Student: The target is the Fido domain-containing protein from Alkalihalophilus, possibly just one domain of it: MQVKEYKPSSYNLDAYPILFELENHMRDTIFLNKKYYDPKDIPHVMTFSMLYLQLQKQYSKGNRAFSHLMLAFIEKSLPIRNKVCHMEEITEDEFDTLELCLKLVRIGIKNRDYKFNK

The starting minibinder is: MSKRERALRKFIKESEMLIEKLEEQIKALEESEGDDSLQEELIDAIKEAIKLLRRQIRNAKKELQ

A model of the two together, with the target as the first chain:
Amino acid sequence: MQVKEYKPSSYNLDAYPILFELENHMRDTIFLNKKYYDPKDIPHVMTFSMLYLQLQKQYSKGNRAFSHLMLAFIEKSLPIRNKVCHMEEITEDEFDTLELCLKLVRIGIKNRDYKFNK
Amino acid sequence: MSKRERALRKFIKESEMLIEKLEEQIKALEESEGDDSLQEELIDAIKEAIKLLRRQIRNAKKELQ
């Protein structure tokens, strides 16, 4: 009798490192400028959705570290992240959304560092 | 109208609005003075975003039929 073998989708496997990097960029950005956050309002542990809501809060206060475009793609990534975390298979479209979100975030960070160093 | 139909129509409207903003951003970047490799990388990523959004809109409209 053979033991049943389970294999995750390659999209789910490849999504994890994207989400890991994306979450860390979001976390770093929240703490970038003390003007936009109150330490008393930030939980010790933040999920992806809590990181997004904090970024939106800072954006409404005038923080432009992430542009509206970047925040829109982070928002689109929320349900996809939840599927990955719940072991639900994601589609090519959902993976492409995550990959593009990270690409946009990386470009935004590069532009910020370039302008700051000049 | 069902919950699913309402969600799909909302997704289409929001995605079409995002595409318009992305197209405006491309024009602004192409008209700027810089000829910067970071600017080109951003324009390419925005074009990828538009292509993906158009595919997703097409699929959503198909489902509504």

Tutor: All structures here, and all verdicts on whether binding rises, falls or holds, are computed rather than measured.

Student: What happens with E to G at position 41 and L to V at position 42, in the binder's second helix?

Tutor: The pair is expected to reduce affinity sharply. Binder E41 forms a salt bridge with target K110, and both original residues rest against target I107. Glycine cannot make that bridge, and both smaller residues only graze I107, probably leaving this hydrophobic patch poorly covered. The starting design remains the parent.

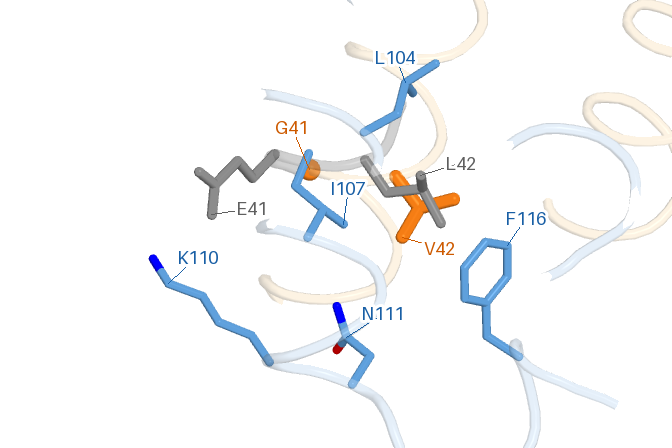
Binder E41G and L42V near target I107 and K110, with old side chains gray, new ones orange and target residues blue. In every panel, a dashed line is a polar contact in that particular model; the text follows the consensus of the predictions, so the two can differ.

Student: How about K to G at position 21 and A to E at position 49?

Tutor: This design scores far below the parent, and cannot be placed reliably on the target. Binder K21 only brushes target H68, but A49 sits against target F73 and L100. A charge in that greasy spot may be costly, as may a flexible glycine in the first helix.

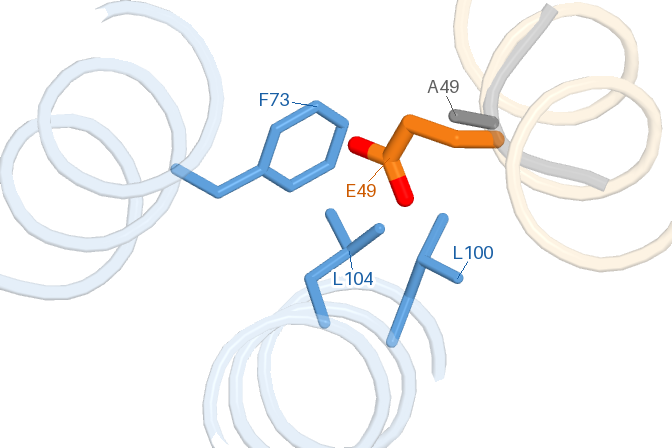
Binder A49E, laid onto the parent's pose, beside target F73, L100 and L104.

Student: And L to Y at position 42 with E to D at position 48?

Tutor: The modelled interface improves, making this the new parent. Where leucine lies against target I107, binder Y42 also reaches target M70 and L104 and hydrogen bonds to S67. Binder D48 preserves the salt bridge to target K103. The tyrosine is the likelier contributor, with a ring for the hydrophobic surface and a hydroxyl for its polar edge.

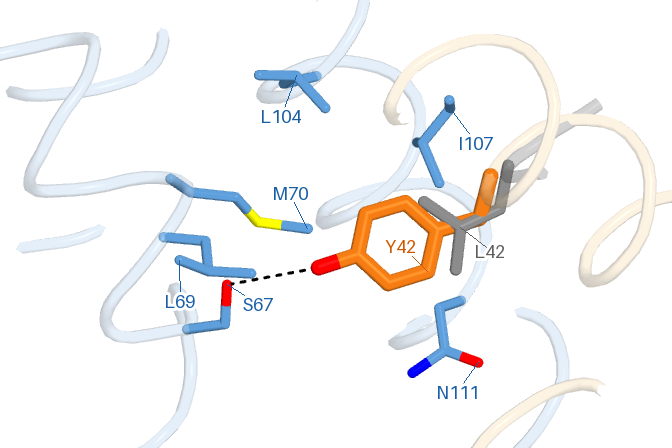
Binder L42Y among target S67, M70, L104 and I107.

Student: Next come L to E at position 18, E to L at position 40, E to D at position 41 and Q to M at position 56.

Tutor: Together they are predicted to be deleterious, so the parent stays. Binder position 18, in the first helix, trades nonpolar contact with target F73 and K76 for a salt bridge to K76. Binder D41 loses the bridge to target K110, and M56 lacks the glutamine's hydrogen bond to target T97. Position 40 makes no lasting contact either way. The losses apparently outweigh the gains.

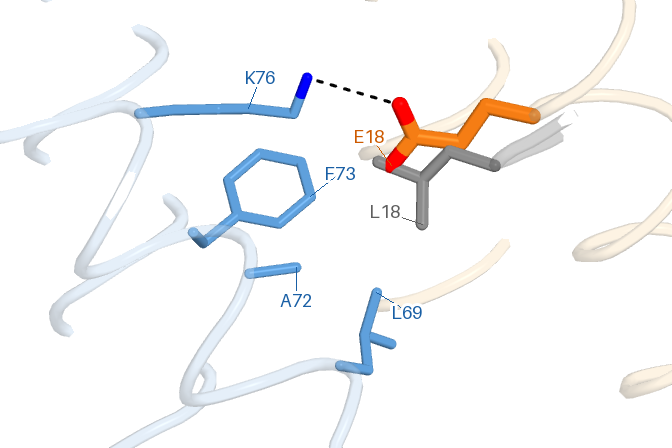
Binder L18E near target F73 and K76.

Student: What about L to Y at position 18 and G to D at position 34?

Tutor: These replacements are expected to enhance affinity, and both carry forward. Binder Y18 leaves the leucine's partners, target F73 and K76, to lie against H68 and L69 and hydrogen bond to H68. Binder D34, in the loop between the helices, has no stable partner here, so the visible gain is again a tyrosine combining packing with a polar bond.

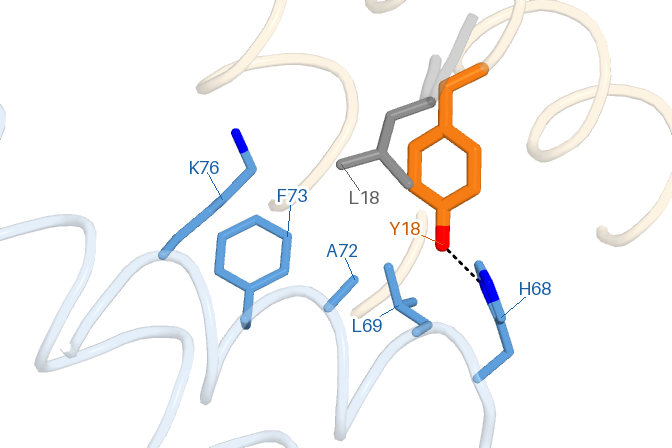
Binder L18Y with target H68, L69, F73 and K76.

Student: Then I to A at position 46 and N to H at position 59?

Tutor: The design scores below the parent and is set aside. Binder H59 gains a hydrogen bond to target D93, while A46 gives up a faint touch on target L69. Meanwhile binder Y42 loses its bond to target S67 and its contact with M70, which may matter more than the new bond.

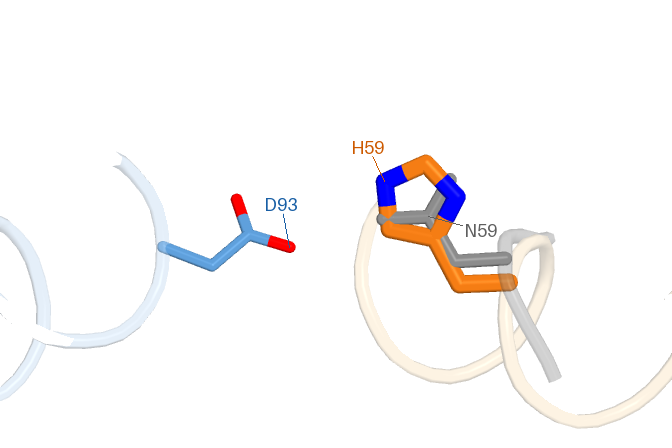
Binder N59H beside target D93.

Student: What do E to G at position 41 and D to Y at position 44 do?

Tutor: The modelled interface deteriorates badly, and the parent is kept. Binder G41 loses both target I107 and K110, and position 44 engages the target with neither side chain. The binder settles differently, with its Y18 parting from target H68 and its L22 from target L69. Both designs with G41 fare very poorly, though neither tests it alone.

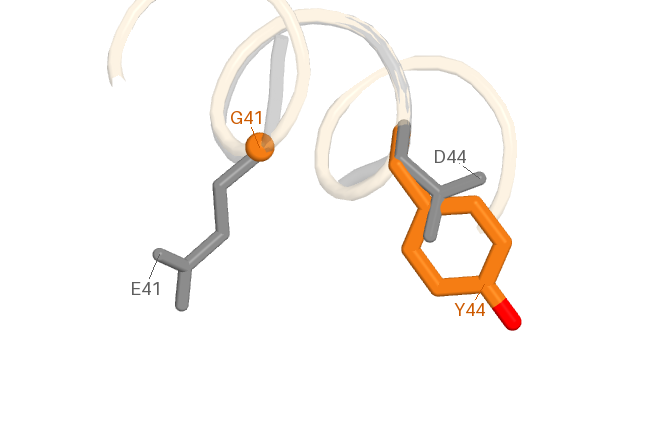
Binder E41G and D44Y, with the old binder laid onto the new pose and no target residue near enough to draw.

Student: Take L to F at position 22, D to P at position 36, L to I at position 38 and R to L at position 55.

Tutor: That set is predicted to be strongly deleterious, with no trustworthy bound arrangement. In the parent, binder L22 meets target L69, D36 skims target Y114, and L38 lies along target K110, N111 and Y114. Binder R55 forms salt bridges with target D93 and D96, which leucine cannot do. That is a plausible cost, but the blame cannot be divided.

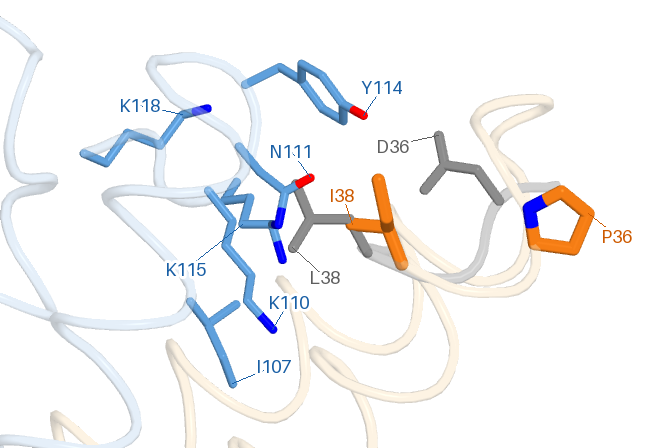
Binder L38I and D36P near target K110, N111 and Y114.

Student: And F to K at position 11, Y to D at position 42, A to S at position 45 and Q to P at position 56?

Tutor: The result scores far below the parent, again without a dependable pose. Binder F11 hardly reaches target K76, but A45 contacts target K103 and Q56 bonds to target T97. Proline probably disrupts the second helix, and aspartate at binder position 42 puts a charge where the ring covered target M70, L104 and I107.

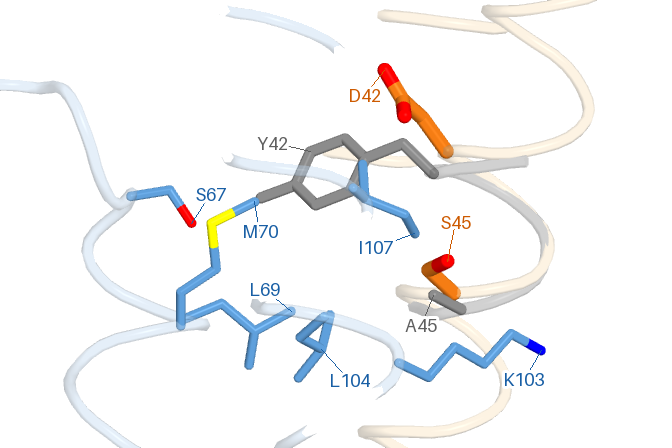
Binder Y42D and A45S, laid onto the parent's pose, near target M70, K103, L104 and I107.

Student: What of Y to F at position 18, Q to E at position 25, S to D at position 37 and Y to L at position 42?

Tutor: Affinity is expected to fall, so the parent stands. Binder F18, lacking a hydroxyl, loses the bond to target H68 and moves to A72, F73 and K76. Binder L42 retains only target I107. Binder E25 picks up target L69 and position 37 stays clear of the target, so losing the tyrosines seems the main cost.

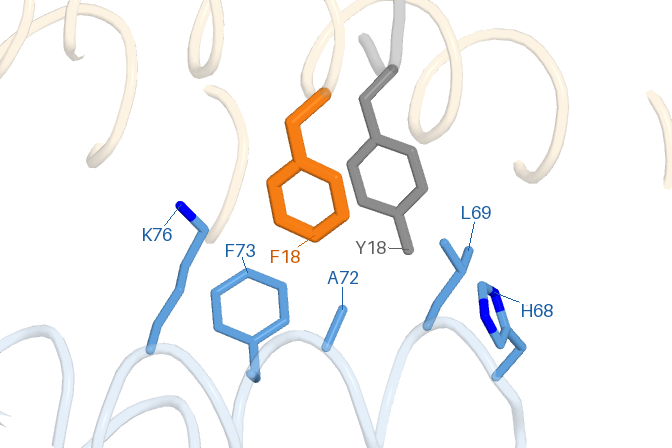
Binder Y18F with target H68, A72, F73 and K76.

Student: Suppose we take F to Y at position 11 and E to D at position 41.

Tutor: The modelled interface deteriorates, and neither is kept. Either ring at binder position 11 just grazes target K76. Binder D41 loses the salt bridge to target K110 and most contact with I107. Its charge is unchanged, which suggests that this site needs glutamate's extra length.

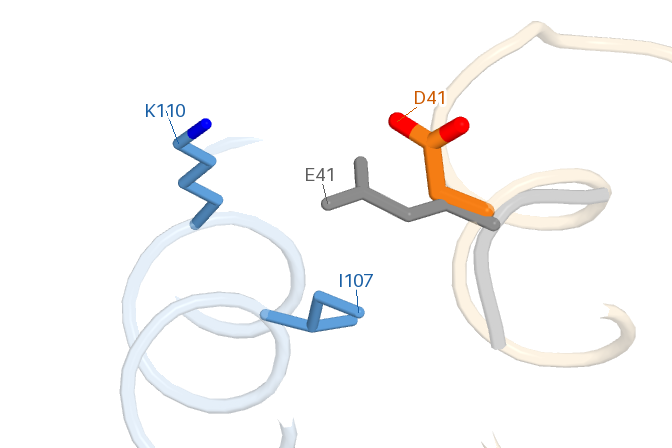
Binder E41D beside target I107 and K110.

Student: How about M to A at position 17, E to A at position 31, D to S at position 36 and Q to T at position 39?

Tutor: This combination is predicted to be beneficial and becomes the parent. The contacts do not explain why: binder D36 loses a marginal touch on target Y114, and none of the new residues holds a consistent contact.

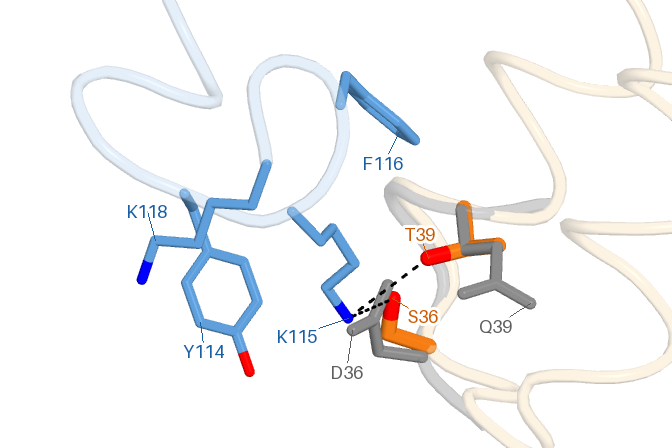
Binder D36S and Q39T near target Y114, K115 and F116.

Student: Now F to D at position 11, L to W at position 29, T to Y at position 39 and Y to R at position 42?

Tutor: A large drop in affinity is expected, leaving the parent in place. Binder R42 loses the bond to target S67 and only skims M70, I107 and N111. Binder D11 loses a slight touch on target K76, while W29 and Y39 find no partner. A flexible, charged arginine seems a poor substitute for the ring.

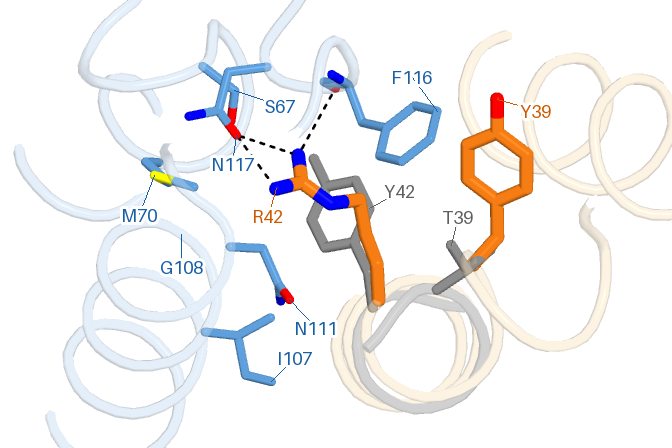
Binder Y42R and T39Y near target S67, M70, I107 and N111.

Student: What follows from Y to F at position 18, S to D at position 36, E to Q at position 41 and Y to D at position 42?

Tutor: The design scores well below the parent, and the binder moves on the target. Binder F18 loses the bond to target H68 and lies against L69 and L104. Binder Q41 lets go of target I107 and K110, and D36 makes no lasting contact. Binder D42 takes over the bridge to target K110 but abandons S67, M70, L104 and I107, apparently a poor trade.

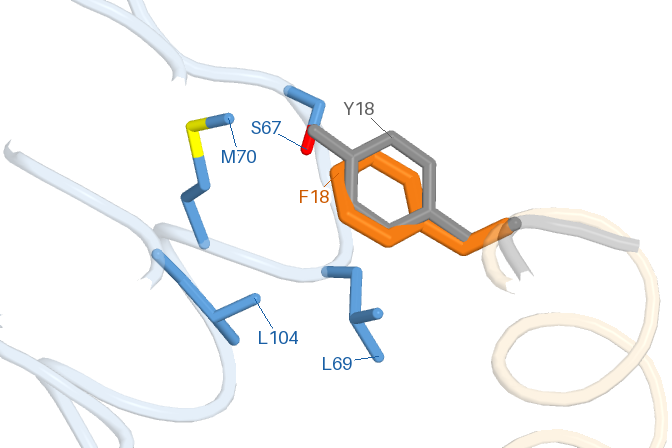
Binder Y18F near target L69 and L104, with the old binder laid onto the new pose.

Student: And L to I at position 22, A to M at position 45, L to Y at position 53 and N to T at position 59?

Tutor: They are predicted to be roughly neutral, so the parent is unchanged. Binder I22 keeps target L69, M45 extends beyond target K103 to L100, L104 and I107, and Y53 settles against target F73 and K76. However, binder T59 loses the hydrogen bond N59 makes to target D93 in this parent, and binder D48 loses its bridge to target K103. Added packing and lost polar bonds may cancel.

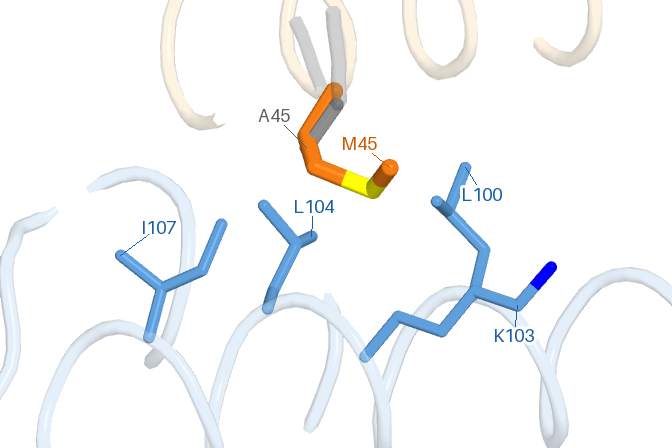
Binder A45M among target L100, K103, L104 and I107.

Student: What about L to I at position 38, I to A at position 46, Q to M at position 56 and N to H at position 59?

Tutor: The modelled interface improves, and this becomes the parent. Binder I38 adds target I107 to its contacts with K110 and N111. Binder A46 loosens contact with target L69, which binder Y42 picks up while losing target L104. Binder M56 swaps a bond to target T97 for packing against D93, and H59 keeps the bond to D93. All these replacements appeared earlier in lower-scoring designs, so their effect seems to depend on their company.

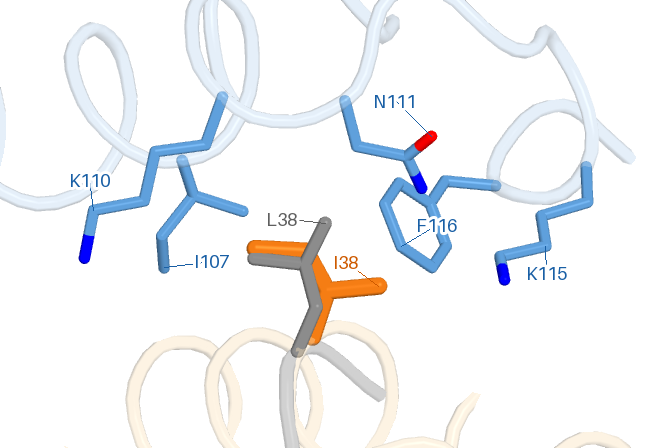
Binder L38I near target I107, K110 and N111.

Student: Then L to I at position 29 and H to M at position 59?

Tutor: These are expected to reduce affinity greatly and are dropped. Binder position 29 is peripheral, with leucine brushing target K115 and F116, and isoleucine only F116. Binder M59 cannot supply histidine's hydrogen bond to target D93. Binder Y18, Y42 and D34 also lose their polar links to target H68, S67 and K115 respectively, suggesting a wider loosening.

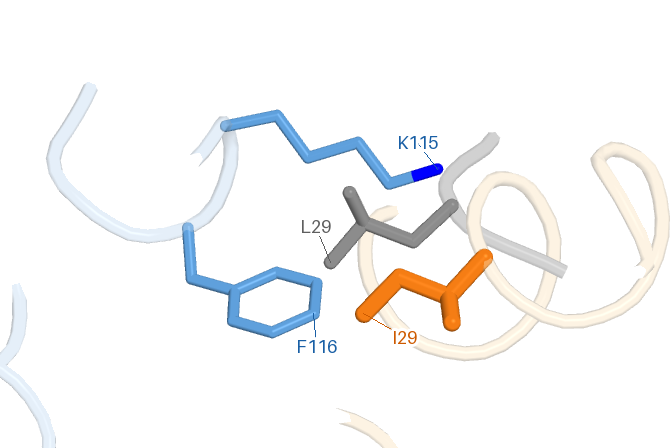
Binder L29I near target K115 and F116.

Student: How do Y to F at position 42, D to Q at position 48, A to F at position 49 and H to S at position 59 fare?

Tutor: They score far below the parent, with no credible placement on the target. Binder F42 lacks the hydroxyl for target S67, Q48 lacks the charge for target K103, and S59 may be too short for target D93. Binder F49 could also crowd target F73, where alanine fits.

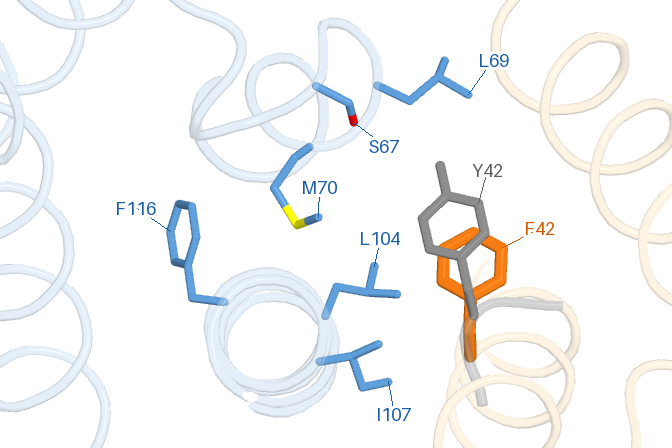
Binder Y42F among target S67, L69, M70 and I107.

Student: Which design is best overall?

Tutor: The parent that introduced I38, A46, M56 and H59. It scores far above the start, with a confidently predicted interface: MSKRERALRKFIKESEAYIEKLEEQIKALEASEDDSSITEEYIDAAKDAIKLLRRMIRHAKKELQ

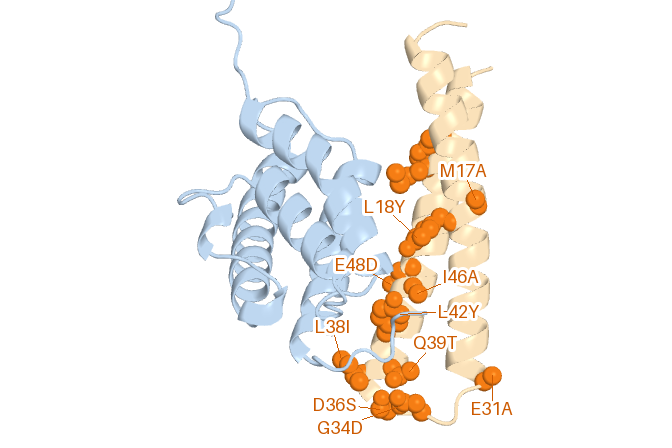
The final complex, with the target pale blue, the binder pale orange and side chains that differ from the start as orange spheres.

Student: So what does this target want from a binder?

Tutor: The predictions favor covered hydrophobic surface edged with polar bonds, though grouped replacements make individual credit uncertain. Tyrosine suits binder position 42, covering target L69, M70, I107 and F116 while bonding to S67, and binder position 18, bonding to target H68 beside L69 and A72. Nonpolar binder residues L22, I38, A49 and L52 extend the packing.

Around them, the predictions favor glutamate at binder position 41 for target K110, an acid at 48 for target K103, arginine at 55 for target D93 and D96, and a hydrogen bond donor at 59 for D93. In the final model, binder D34, S36 and T39 also engage target K115. They argue against shortening binder position 41, putting a charge or smaller residue at 42, placing charge or bulk at 49, and introducing glycine or proline within the helices.